Designing a minibinder against a Vibrio flavodoxin

The target is a protein annotated as a flavodoxin from an unclassified Vibrio, and the sequence used may be a single domain of it.

Target sequence: MISKIELVEKKHRWLLAQVDVDFPTPESILGRDLYIEREKSTQYRELASLNTEHQIESVLDEVYLVDFHRLTIMFAQLQSKFWLETKEQNHVLEFFAQIVLSESHDLYVGFKSTHAIICGIATRSNQELLISDLISEDANPIAIDHFINSIVKRYVKQESISKVIVPIA

Starting binder, 85 residues: MTKQEAQVLRIASEIGDIMNGEIEFYEGDEHLQEVLARAIAHELNNYSPGVISLLIEVLEEYAEEEPNPEIKDFIRYLIKLLRER

Co-folded model of the target and the binder:
Amino acid sequence: MISKIELVEKKHRWLLAQVDVDFPTPESILGRDLYIEREKSTQYRELASLNTEHQIESVLDEVYLVDFHRLTIMFAQLQSKFWLETKEQNHVLEFFAQIVLSESHDLYVGFKSTHAIICGIATRSNQELLISDLISEDANPIAIDHFINSIVKRYVKQESISKVIVPIA
Amino acid sequence: MTKQEAQVLRIASEIGDIMNGEIEFYEGDEHLQEVLARAIAHELNNYSPGVISLLIEVLEEYAEEEPNPEIKDFIRYLIKLLRER
């Protein structure tokens, strides 16, 4: 069992089902298998504070909600960089590129200048928010904090959010 | 025009928008263009064979009329993916 956190299970069910279709590519199934192995080593924690008004060092120029195929492929490219082997990168790229956008699961990409440098998934349920699958170029903790805060700020403006869950770095 | 034909034209128009607005970001990168085509085909997995057959007819016309060889090749690859279902 990867995790017992309800939001993590909701994200897993949704994401792993993206390639449960009549005509999946073999690469996407192999990419899903690679993702499952990564998730086995992922642990989660609750954020200590939901205060989005405190000062966070601003290192990202933009944080975009993915709403076009171009951004979905950028998201998939960032995710694939977790793996070192080109063959594995191509399988994961295929898997993540085949995500069908939905209202309950949002994909985000953070930019510095013209470069996509961080990505993640936001999953919502019952006034709780999971930010998961965070991949940051250089694993920069300041960029990660900025990215998380930007995402939290968007949902706090529109919803009553009482809990935010994030992966342990 | 039937409701099915109207649906097919809406799908084809969305594909046209992707080709005109997004392929330029992958210019010269055949691999990423193929990933994009497979992602589009994936989104079409839930449509009936009748809808897919009509869509292929529209896409064949698009490919025939397309002057840009890179975009023409993209459309033909997408048609191939849909036929292999």

The site includes target residues Q18, H69, R70, I73, N90, L93, E94 and Q98 in helices, and V21 and F23 in a loop. Nothing here is measured in the laboratory: all structures and outcomes are computed.

Each design is compared with the parent sequence, the best one so far, and its substitutions are kept only if it ranks better. Residues belong to the binder unless marked as the target's.

Problem. What does P49K, in helix 3, do to the starting design?

Solution. It is predicted to improve binding and enters the parent sequence. Neither proline nor lysine has a lasting contact with the target, so the interface offers no explanation. Removing proline may change the stability or shape of the helix.

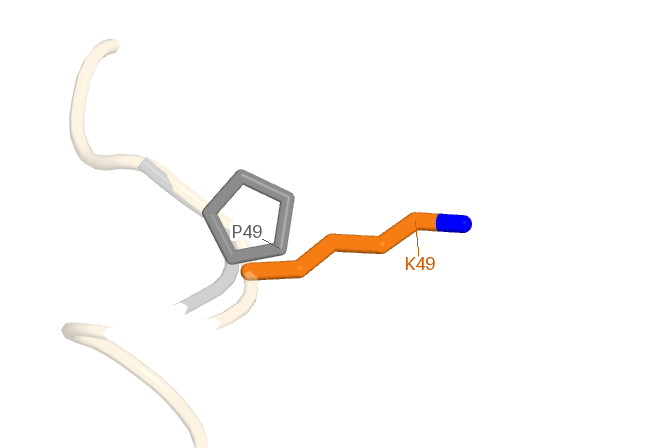
P49K, with the old side chain gray and the new one orange; target residues, blue in close-ups, are too distant to appear. Throughout, dashed lines are the polar contacts of just the one model drawn; the discussion ignores those that don't recur across predictions.

Problem. How does a design with R38I in helix 2 and R85I at the C-terminus fare?

Solution. It ranks far worse. In the parent sequence, R38 forms a salt bridge with target E94 and R85 rests against target F23, whereas the variant cannot be placed reliably on the target. Isoleucine cannot pair with a negative charge, a plausible cause, but neither substitution is tested alone.

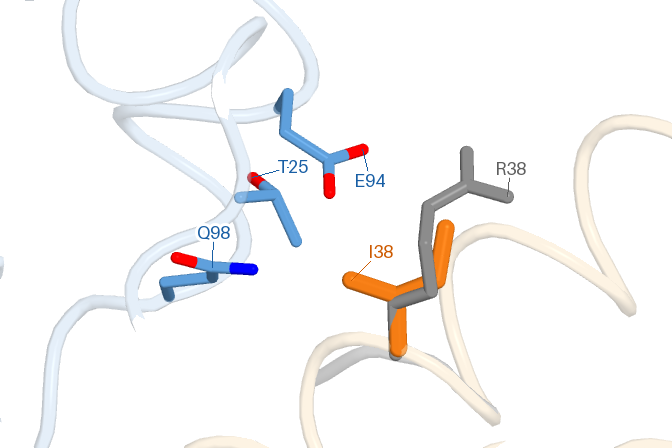
R38I overlaid on the parent pose, with target T25, E94 and Q98.

Problem. What follows from lengthening an amide side chain in helix 2 with N45Q?

Solution. The ranking is about the same. N45 touches target V21 and F23 and hydrogen-bonds to the backbone of target D22 and F23. Glutamine keeps only the contact with target V21, while H31 gains one with target N90. The hydrogen bonds may matter little, or their loss may be offset.

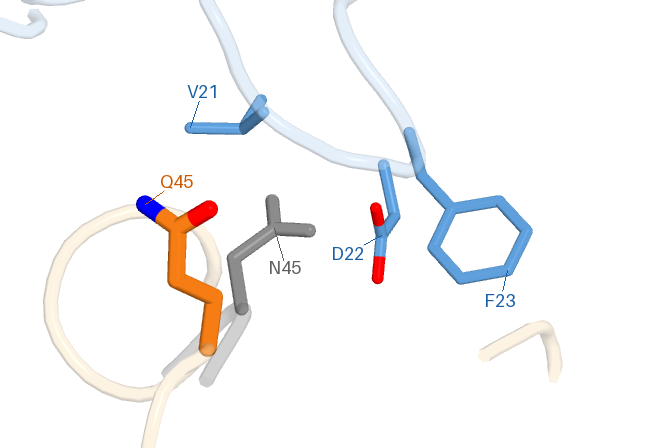
N45Q beside target V21, D22 and F23.

Problem. Where does the loop substitution Y26G place the design?

Solution. It scores below the parent sequence. Y26 lies against target R70 and I73 and hydrogen-bonds to the backbone of the former. Glycine, lacking a side chain, holds none of this and may loosen the loop. A new hydrogen bond from H42 to target Q98 apparently does not compensate.

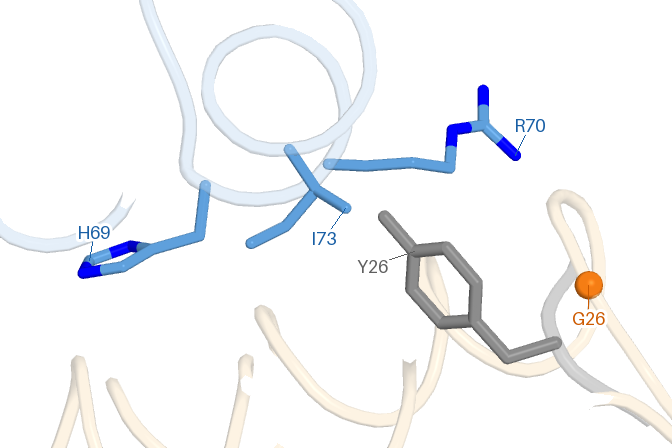
Y26G with target H69, R70 and I73.

Problem. What happens when M19R in helix 1 is paired with K80E in helix 4?

Solution. The design ranks better, and both substitutions are carried forward. Neither position engages the target, before or after, but nearby contacts change. I11 and E14 reach target H69, and E14 also meets target F68. Meanwhile I18 and E22 stop packing against target H69, and E22 loses its hydrogen bond to the backbone of target R70. The benefit seems indirect and cannot be assigned to either substitution.

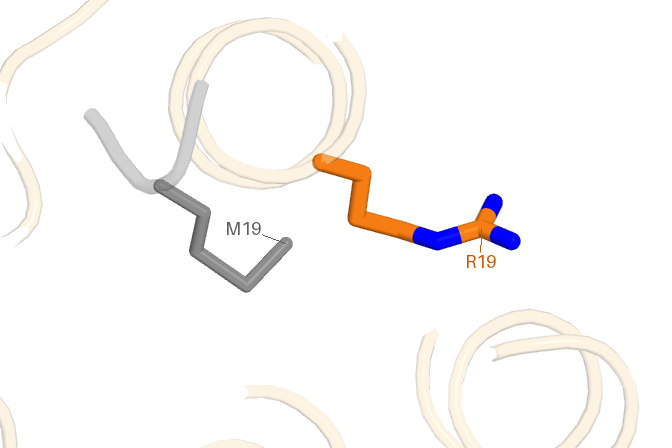
M19R, with no target residue near enough to draw.

Problem. How do H31F in helix 2 and N68D in a loop affect the ranking?

Solution. They leave it essentially unchanged. Phenylalanine keeps histidine's contact with target N90 and adds a hydrophobic one with target L93, while position 68 stays out of the interface. The extra packing brings no net gain in this pairing.

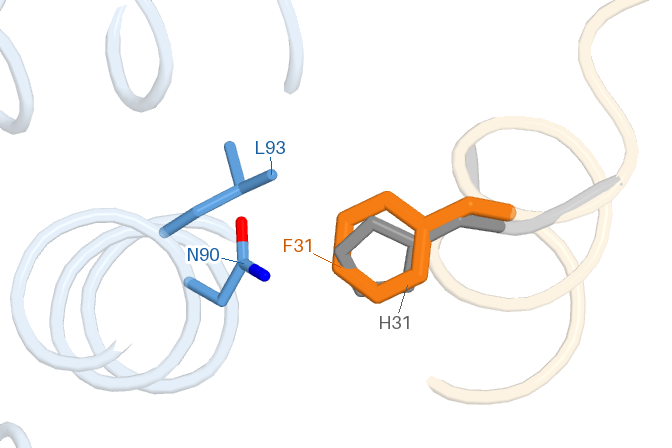
H31F with target N90 and L93.

Problem. What is the effect of S53N in helix 3?

Solution. The design scores about level with the parent sequence. One small polar residue replaces another, and neither touches the target consistently.

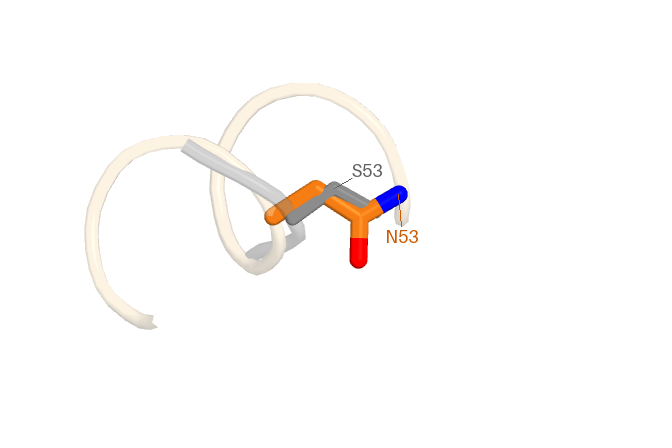
S53N, with no target residue in drawing range.

Problem. How does the loop respond to an aromatic ring, introduced by I23Y?

Solution. The substitution is predicted to impair binding. Isoleucine leans on target R70, but tyrosine finds no stable partner, and E14 loses touch with target F68. The larger ring may not fit where the compact side chain sits.

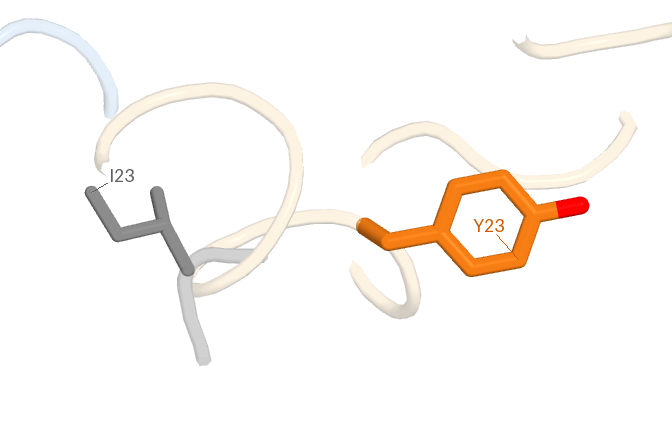
I23Y, with no target residue close enough to show.

Problem. What comes of reversing a charge in helix 2 with E43K?

Solution. The design scores far below the parent sequence. E43 hydrogen-bonds to target H69 and touches target V100, whereas lysine lies against target F68. I11 and L36 also part from target H69, and I23 from target R70. The target histidine probably favors a hydrogen-bond acceptor here, a role charged lysine cannot fill.

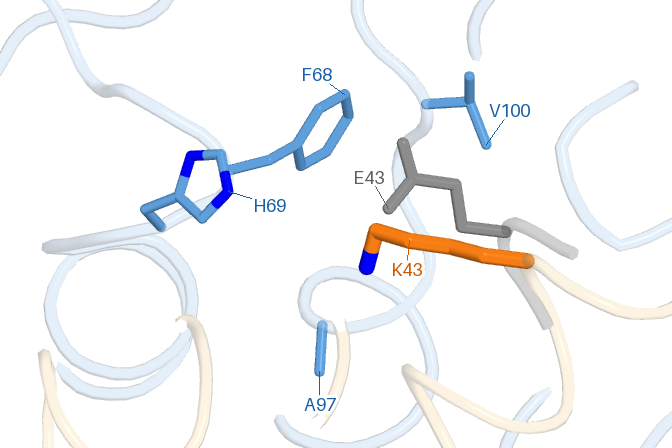
E43K among target F68, H69, A97 and V100.

Problem. How does the loop substitution E24Y compare with the parent sequence?

Solution. It ranks far worse. Glutamate sits against target R70, where its negative charge may be welcome, and tyrosine does not maintain that contact. I11, E14 and E43 also lose their packing with target H69, F68 and V100, respectively, suggesting a disturbance beyond the loop.

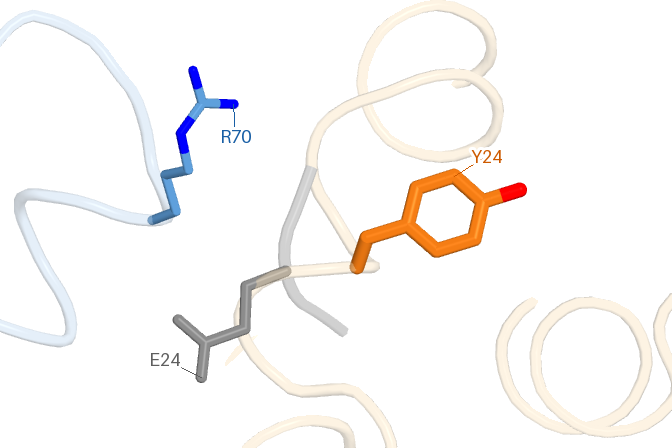
E24Y and target R70.

Problem. What does E14F do in helix 1?

Solution. It is predicted to improve binding and joins the parent sequence. Glutamate touches target F68 and hydrogen-bonds to target H69; phenylalanine contacts only the former. E43 gains packing against target H69 as I11 and L36 lose it. An aromatic partner for target F68 appears to be worth more than the lost hydrogen bond.

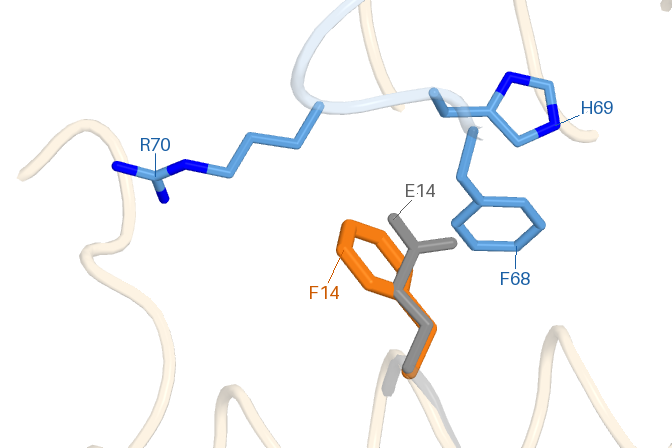
E14F with target F68, H69 and R70.

Problem. What results from combining H31F and V35R in helix 2?

Solution. The design ranks far worse. In the parent sequence, H31 meets target N90 and V35 meets target L93, but the variant has no dependable binding arrangement. Since H31F is tolerated in an earlier design, suspicion falls on V35R, which puts a long, charged side chain at a hydrophobic contact. It is not tested alone, however.

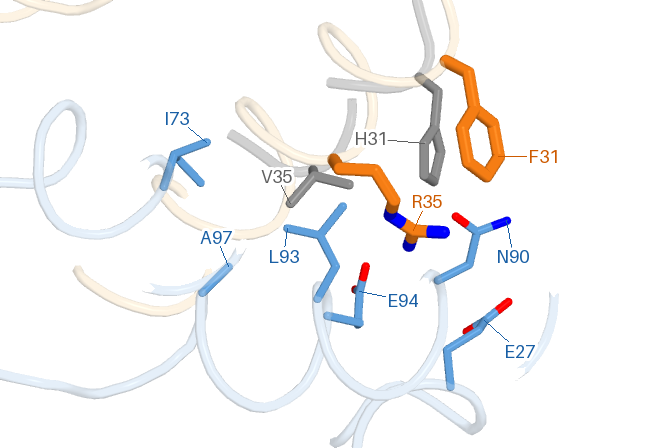
V35R and H31F overlaid on the parent pose, with target residues including N90, L93 and E94.

Problem. Where does a design with R10Y and F14H, both in helix 1, rank?

Solution. It falls far below the parent sequence. R10 hydrogen-bonds to the backbone of target D67 and, with F14, lies against target F68. Tyrosine holds no contact, and histidine instead hydrogen-bonds to target H69. I23 gains packing on that target histidine while I40 and E43 lose it, and A39 leaves target A97. Uncovering target F68 is a likely cost, to which either substitution could contribute.

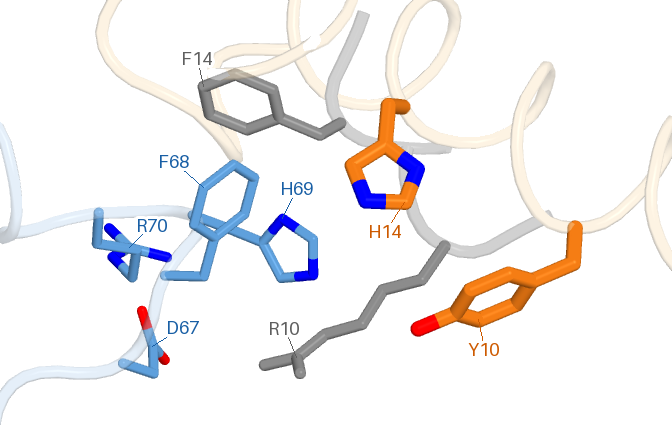
F14H and R10Y with target D67, F68, H69 and R70.

Problem. What do R38K and A39S, neighbors in helix 2, do together?

Solution. They are predicted to impair binding severely. The parent sequence pairs R38 with target E94 and fits A39 against target A97, while the variant's placement is uncertain. Lysine keeps the charge but has less reach, and serine brings a hydroxyl to a small nonpolar contact. Either or both could be responsible.

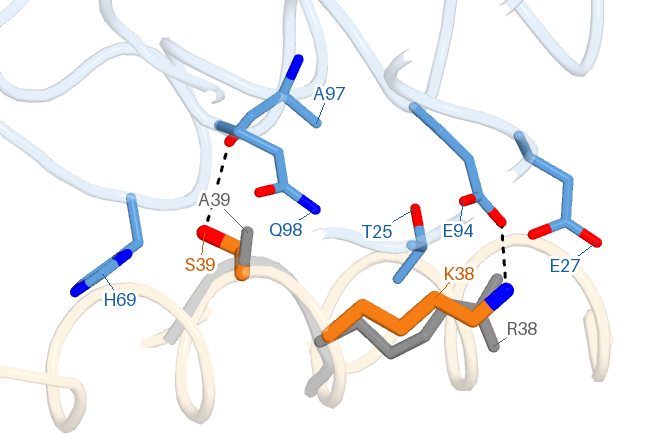
R38K and A39S with target residues including E94, A97 and Q98.

Problem. How does E43K in helix 2 fare alongside the C-terminal substitution R85A?

Solution. The design ranks far worse. The binder shifts, and K43 hydrogen-bonds to target Q18 and the backbone of target Q98 instead of target H69. Helix 1 leaves target F68 for target V100, L101 and E103, and H31 leaves target N90. R85 only grazes target F23, and alanine has no lasting contact. Given its effect alone, E43K is the likelier cause.

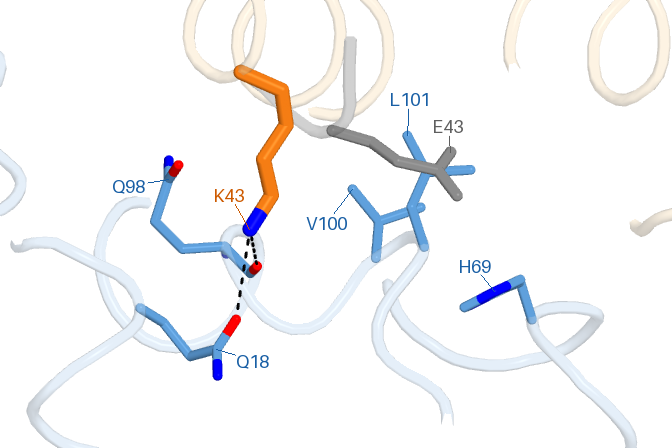
E43K with target Q18, H69, Q98, V100 and L101.

Problem. What is the outcome of N45Q in helix 2 together with I71L in helix 4?

Solution. The design scores above the parent sequence, and both substitutions are kept. N45 now only brushes target V21 and D22, whereas glutamine settles against target V21. Position 71 stays off the interface. Because N45Q alone makes little difference earlier, the gain could reflect I71L, the combination or the changed parent sequence.

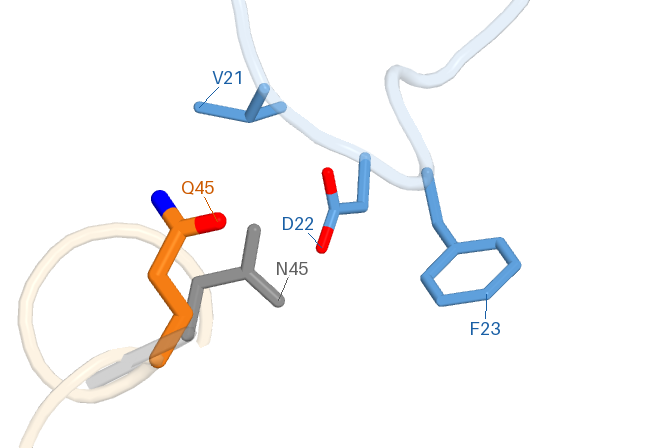
N45Q near target V21, D22 and F23.

This design is the best overall. It carries E14F, M19R, N45Q, P49K, I71L and K80E, ranks far better than the start, and has a confidently predicted interface.

Final sequence: MTKQEAQVLRIASFIGDIRNGEIEFYEGDEHLQEVLARAIAHELQNYSKGVISLLIEVLEEYAEEEPNPELKDFIRYLIELLRER

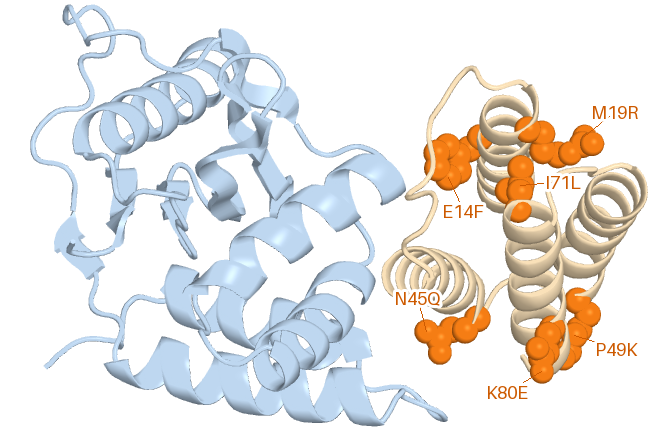
The final complex, with the target pale blue, the binder pale orange and side chains that differ from the start as orange spheres.

The predictions favor an interface carried by helices 1 and 2. In helix 1, they favor phenylalanine at position 14, joining R10 and I11 around target F68, with R10 also forming a salt bridge to target D67. In helix 2, they favor glutamate at 43 for target H69 and, judging only from paired substitutions, arginine at 38 for target E94 and small nonpolar residues at 35 and 39 for target L93 and A97. H31 meets target N90, and Q45 meets target V21. L32, I40 and H42 complete the modelled interface but are never varied.

The predictions argue against lysine at 43, glycine at 26 and tyrosine at 23 or 24, and probably against a bulky, charged side chain at 35 or changes that pull helix 1 away from target F68.